Designing a minibinder against a Lacihabitans DUF4286 protein

The target is a DUF4286 family protein from Lacihabitans, possibly a single domain of it.

Target sequence: MLLENITFSVSKSNSAAFEAWIKGEIEDIRIWVEDIHSYKLLTEIDPESSNYSIQFTFSTKEQFDVFKQLHFDVLLSKAQNKFLGEILHFNTLLQKF

Starting binder, 93 residues: DVFVSSSDGDRLVFLAKRDPRDGNVYIQVLIRFDDGENVAFELRIDEDGNLHLLRTTNDDLVVDVEIDDDGYIFYVRLDGNQYRFRVRAADIQ

Predicted complex (target, then binder):
Amino acid sequence: MLLENITFSVSKSNSAAFEAWIKGEIEDIRIWVEDIHSYKLLTEIDPESSNYSIQFTFSTKEQFDVFKQLHFDVLLSKAQNKFLGEILHFNTLLQKF
Amino acid sequence: DVFVSSSDGDRLVFLAKRDPRDGNVYIQVLIRFDDGENVAFELRIDEDGNLHLLRTTNDDLVVDVEIDDDGYIFYVRLDGNQYRFRVRAADIQ
């Protein structure tokens, strides 16, 4: 079991737009992943931003590799284009032990 | 889901999913070549059997598919090379 976590940091003025946008995006890609979980961080990292954790799970490294090339990198590019650089992201690939 | 056949040292990853929302079959392929380069593409097969290339990591990629009782045969052209990959129907769930 692999998990790709994306932490998005958006300006607070964009929080509602981001939440609506990401909900639509994950529905388009749901068939390619085992599960998706979406969270808003309650821990405040920066008073000027809202932070979100979007988590995708995969059965195999191959499933993740295909998803990364066809959907994950595209999702990140769309986020940058839609929010015009007022969004940052950090991603981490995890293995369940 | 379905995995992989190797041809002449190249490795192909094949994933197929049926979306219950529209009844279509969606196929993802990743090809890893011996030199470390790769290409990926995604196809949709609609209920009428029509094939649509939805996305690719290389716009110069040409893909054709034959579908028969034994599964899929992919004919891929890239950079002046031609490749043929077979994916058996028994491996598709």

The site is mostly helical. Target E27, D28, I31 and W32 form one part, and E62, Q63, D65, V66, Q69, L70, H71 and V74 form another, with loop residue T60 nearby. The binder meets it mainly with side chains from its strands.

All structures and binding effects here are model predictions, not experimental findings. Each step makes swaps in the binder and is compared with the parent sequence, the best design so far.

1. The first swaps are Q28->M and A40->V. Binder Q28 lies against target W32, V66 and L70 and hydrogen-bonds to H71, while A40 touches target L70. The variant is predicted to bind much more weakly than the parent sequence. No reliable complex emerges, so a lost hydrogen bond or crowding near target L70 is only a guess.

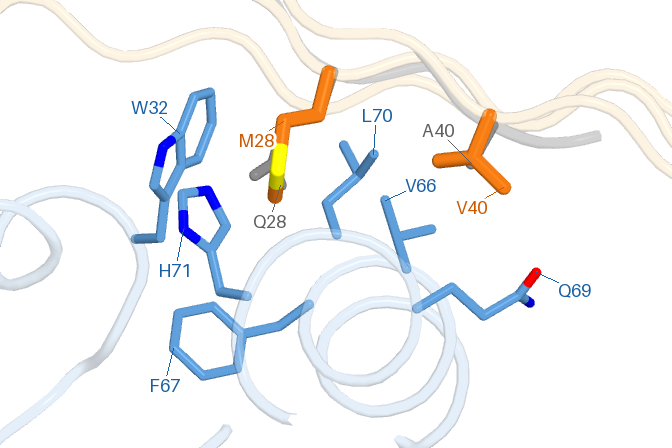
Q28->M and A40->V near target W32, V66, L70 and H71, with old side chains gray, new ones orange and target residues blue. The close-ups each come from a single predicted structure, whose polar contacts are dashed; the discussion ignores those that don't recur across predictions.

2. Next come R11->Q, I27->V, L30->Q and A40->F. R11 pairs with target E62, I27 grazes W32, L30 rests on D65 and V66, and A40 meets L70. The modelled binder holds on more loosely. F40 reaches target V66, Q69 and L70, but Q30 retains little contact and the salt bridges to target E62 and D65 vanish, probably outweighing the added packing.

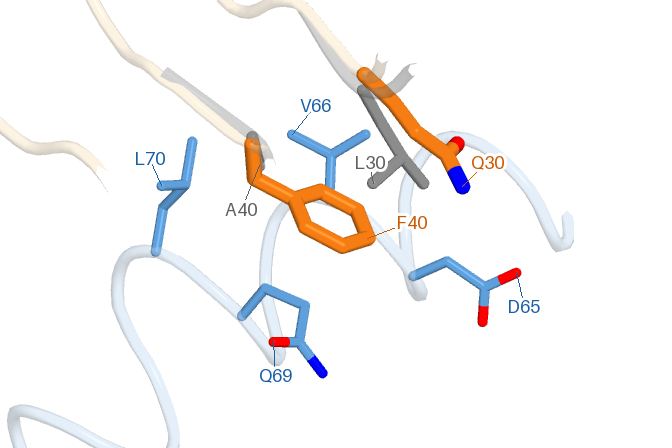
A40->F and L30->Q beside target D65, V66, Q69 and L70.

3. Q28->V and E42->T replace the two side chains that hydrogen-bond to target H71 and also lean on W32. Predicted binding deteriorates sharply, with no dependable placement of the binder. The shorter, branched replacements may be unable to reach the histidine.

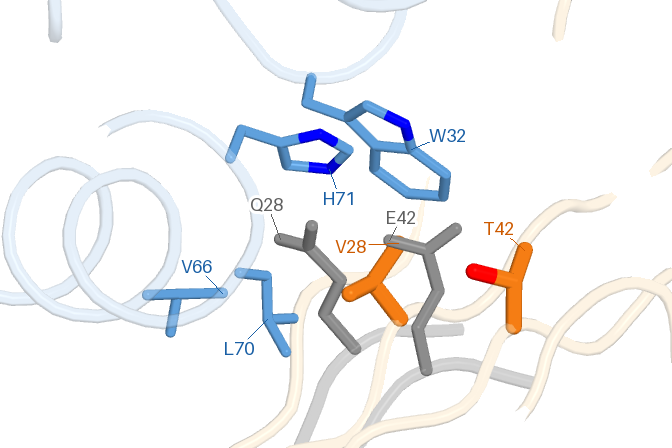
Q28->V and E42->T near target W32, V66, L70 and H71.

4. D1->R alters a loop residue without lasting target contact, and V13->I a strand residue against target E62 and V66. The variant is computed to be an equivalent binder and is not kept. I13 has the same partners, so the extra carbon seems tolerated. Binder K17 gains a salt bridge to target E34, without evident benefit.

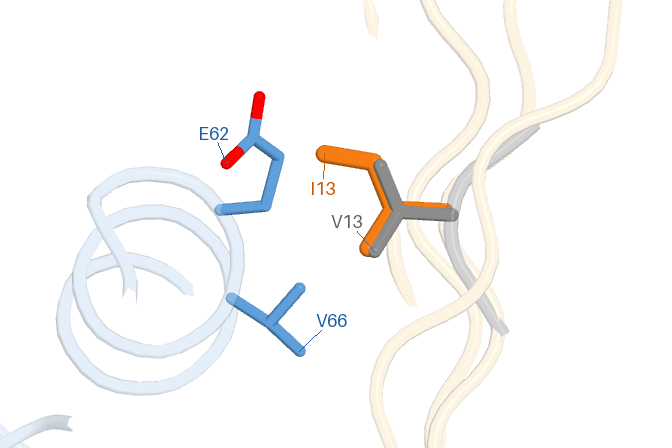
V13->I beside target E62 and V66.

5. This step combines D1->N, K17->E, F41->I and E42->D. D1 makes no stable contact, K17 and E42 touch target W32, F41 skims L70, and E42 also bonds to H71. The predicted outcome is a large loss of binding, and the binding geometry is uncertain. D42 may fall short of the histidine, or E17 may be repelled by nearby target acids.

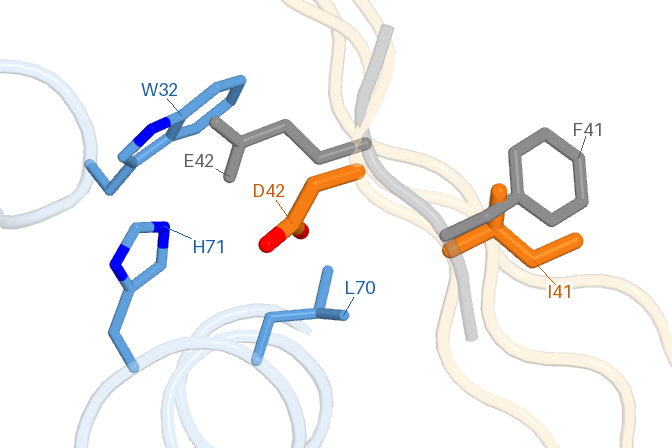
E42->D and F41->I, overlaid on the parent's pose, near target W32, L70 and H71.

6. The swaps are R21->H, Q28->W, L30->T and R55->L. Binder R21 forms a salt bridge and a backbone hydrogen bond with target E27, and R55 lies along target L70 and H71, bonding to the L70 backbone. Q28 and L30 flank target V66. Modelled binding drops steeply, leaving no trustworthy arrangement to inspect. Losing both arginines' polar contacts or inserting a bulky indole could each be responsible.

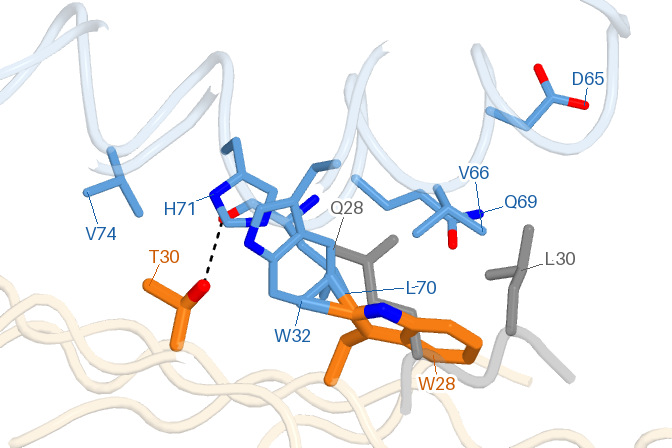
Q28->W and L30->T among target W32, D65, V66, Q69, L70 and H71.

7. L15->M changes a residue on target Q63 and V66, and Q28->A removes the glutamine among target W32, V66, L70 and H71. The variant is predicted to bind tighter and becomes the parent sequence. M15 now also reaches target W32, the only residue A28 touches. Binder R21 gains a salt bridge to target D28, while N38 loses its bond to Q69. Flexible methionine may exploit room left by the glutamine, though neither swap is tested alone.

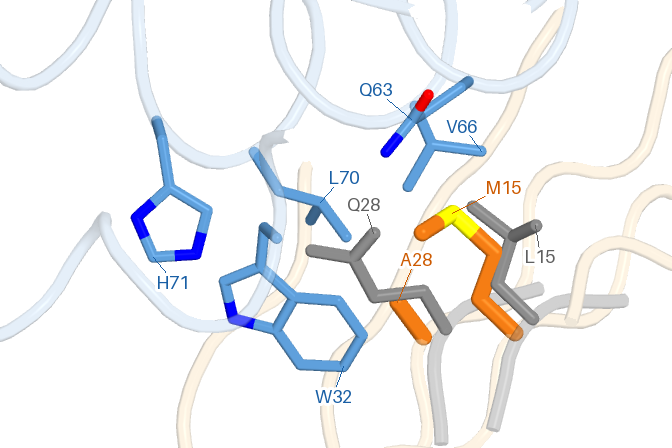
Q28->A and L15->M with target W32, Q63, V66, L70 and H71.

8. Now take I27->M, A28->S, R32->K and E42->A. I27, A28 and E42 all meet target W32, I27 only faintly; E42 bonds to H71, and R32 pairs with D65. The binder is expected to hold on more loosely than its parent. S28 takes over bonding to target H71, but K32 misses D65 and binder M15 leaves target W32 and V66. One new hydrogen bond apparently cannot offset these losses.

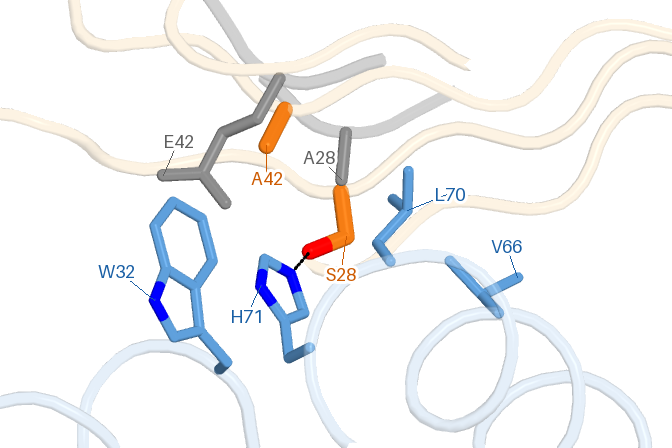
A28->S and E42->A near target W32, V66, L70 and H71.

9. This step brings V13->I, Y26->R, N38->E and L43->A. V13 touches target E62 and V66, Y26 covers I31 and W32, N38 brushes Q69, and L43 has no regular partner. Predicted binding improves, and all four swaps carry forward. I13 and R26 keep their predecessors' contacts, E38 hydrogen-bonds to target Q69, and binder E42 adds a bond to target W32. These polar links plausibly help, but no single swap can be credited.

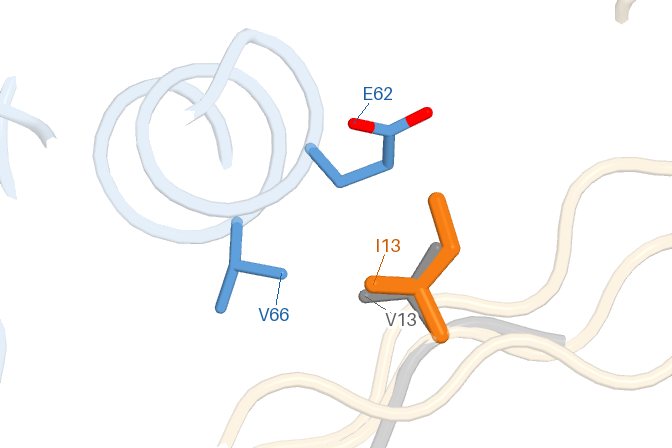
V13->I against target E62 and V66.

10. D60->S and I92->V affect binder loop residues with no persistent target contact. The variant is modelled as an equivalent binder, so the parent stays. Neither replacement engages the target, which probably explains the indifference.

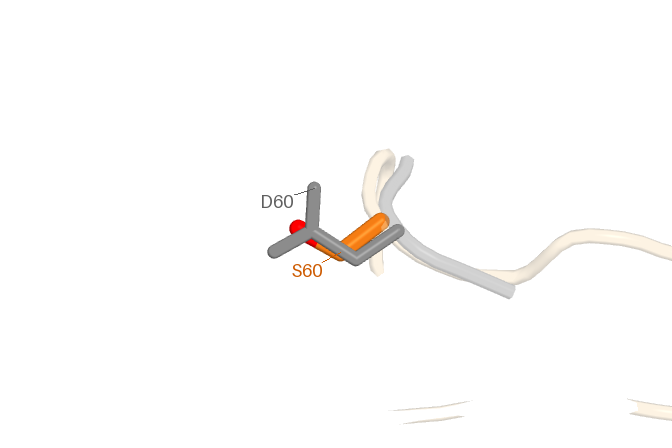
D60->S, with no target residue close enough to draw.

11. M15->T replaces the side chain spanning target W32, Q63 and V66, and A40->L the methyl against Q69 and L70. The computed outcome is a large loss of binding, with no convincing docked structure. Threonine may be too short for that span, and leucine may crowd the helix.

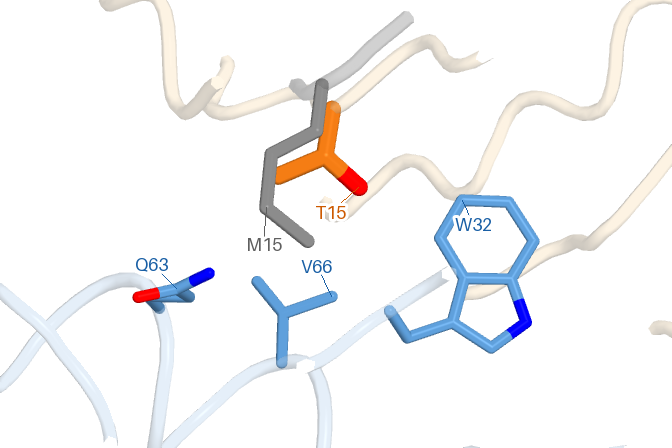
M15->T near target W32, Q63 and V66.

12. A28->L and F41->W enlarge residues that touch target W32 and graze L70, respectively. Predicted binding stays level, and the parent is retained. W41 remains peripheral. L28 contacts target W32, V66, L70 and H71, but binder I13 loses target V66, and L30 and A40 lose Q69. Leucine seems to redistribute packing rather than add to it.

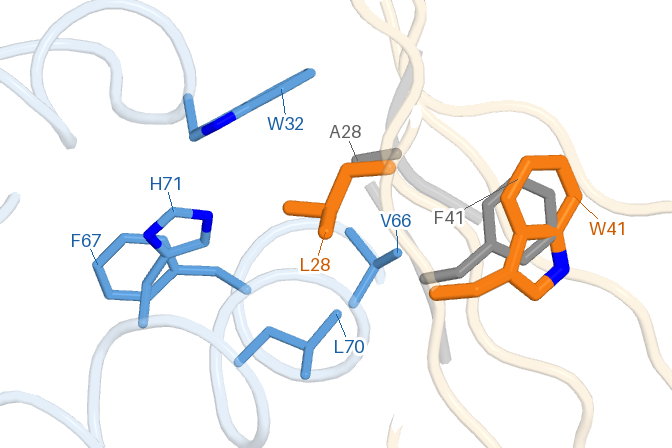
A28->L and F41->W beside target W32, V66, F67, L70 and H71.

13. The swaps are V4->M, M15->F, A40->G and E42->R. V4 skims target E62, M15 spans W32, Q63 and V66, A40 meets Q69 and L70, and E42 bonds to W32 and H71. The variant is predicted to bind far more weakly. F15 trades target W32 for E62, G40 hardly reaches L70, and R42 bonds to the L70 backbone in place of its former partners. Weakened contact with the tryptophan is a likely contributor.

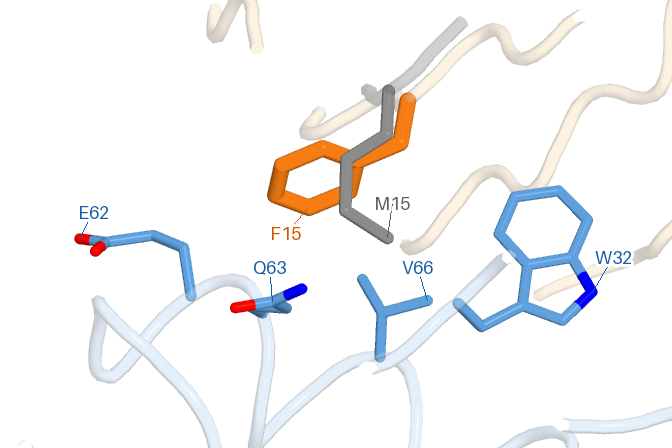
M15->F among target W32, E62, Q63 and V66.

14. Consider K17->E, R21->H, L30->F and R32->E. K17 lies on target W32, R21 and R32 pair with target D28 and D65, and L30 covers D65, V66 and Q69. The modelled binder holds on much more loosely. Both salt bridges disappear, F30 keeps only target Q69, and E17 just brushes I31. Replacing positive charges with negative ones probably suits this acidic surface poorly.

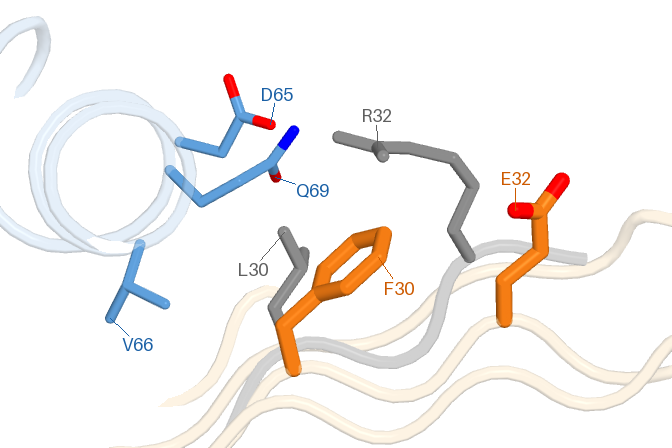
L30->F and R32->E facing target D65, V66 and Q69.

15. R21->S replaces the partner of target D28, and R26->M a residue on I31 and W32. Computed binding holds steady, and the swaps are not adopted. S21 loses the salt bridge, M26 keeps target W32, and binder K17 picks up target I31. That bridge therefore looks dispensable in this setting.

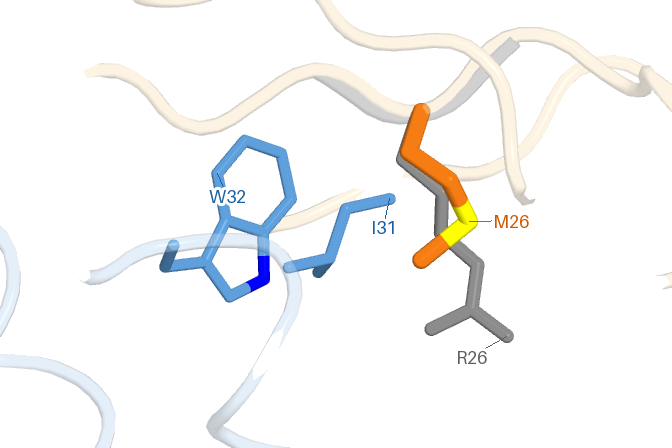
R26->M beside target I31 and W32.

16. Here the swaps are K17->R, L30->Q, E38->D and A40->M. K17 touches target W32, L30 covers D65, V66 and Q69, E38 bonds to Q69, and A40 meets Q69 and L70. The variant is predicted to be a much weaker binder. R17 adds bonds to target E34 and the I31 backbone, and M40 reaches V66, but Q30 and D38 disengage and binder R32 loses target D65. As in step 2, bulk at 40 with glutamine at 30 seems to disturb the fit along this helix.

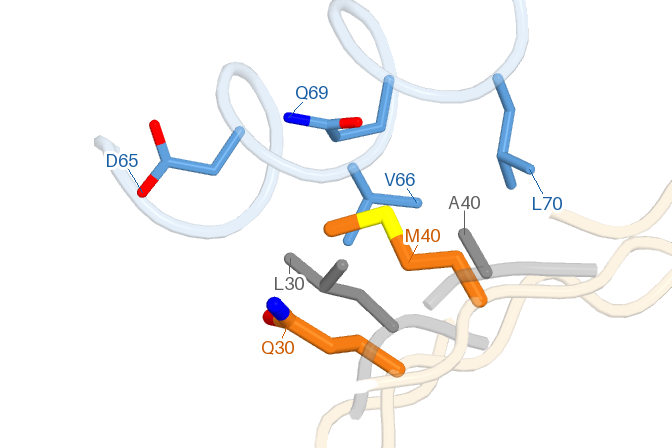
A40->M and L30->Q near target D65, V66, Q69 and L70.

17. This step makes V4->R, D19->Y, E42->K and R55->S. V4 and D19 lightly touch target E62 and I31, E42 bonds to W32 and H71, and R55 lies on L70 and H71. The predicted outcome is a large loss of binding, without a well-defined complex. Lysine cannot accept glutamate's hydrogen bonds and serine lacks arginine's reach, so either may contribute.

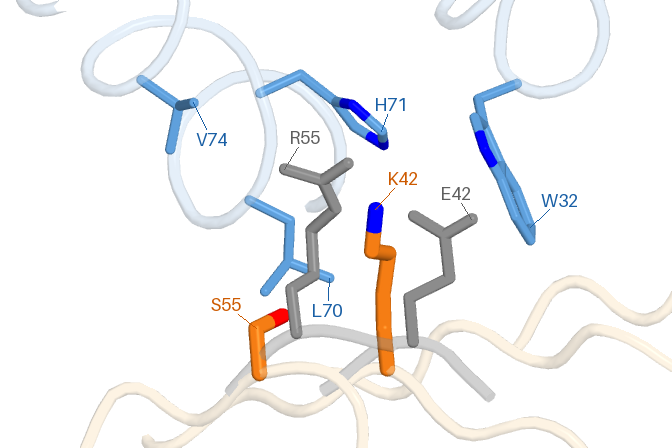
E42->K and R55->S near target W32, L70, H71 and V74.

The best design comes from step 9 and carries V13->I, L15->M, Y26->R, Q28->A, N38->E and L43->A. It is predicted to bind far better than the start, with a confidently modelled interface.

Final binder: DVFVSSSDGDRLIFMAKRDPRDGNVRIAVLIRFDDGEEVAFEARIDEDGNLHLLRTTNDDLVVDVEIDDDGYIFYVRLDGNQYRFRVRAADIQ

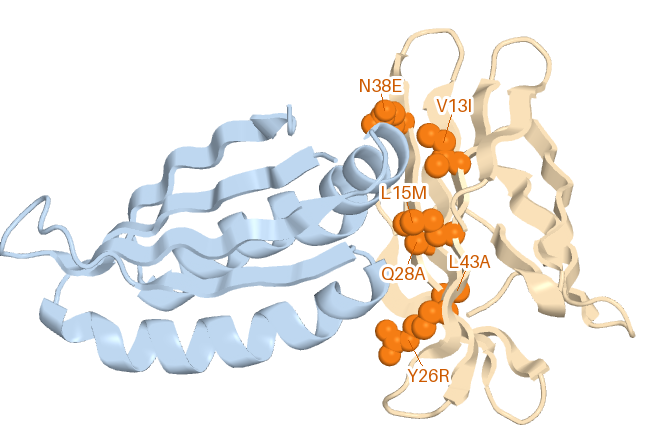
The whole final complex, with the target pale blue, the binder pale orange and side chains that differ from the start as orange spheres.

The predictions favor nonpolar cover over target W32, V66 and L70. On the binder, that means valine or isoleucine at 13, methionine at 15 alongside alanine at 28, leucine at 30 and alanine at 40. Position 28 also tolerates leucine, and 26 accepts several long side chains against target W32.

Around this core, they favor binder arginines at 11 and 32 for target E62 and D65, glutamate at 38 for Q69, glutamate at 42 for W32 and H71, and arginine at 55 along L70 and H71. They argue against acids at binder positions 17 and 32, shortening 15, and replacing L30, A40 or E42. Because every swap comes with others, these preferences remain inferences.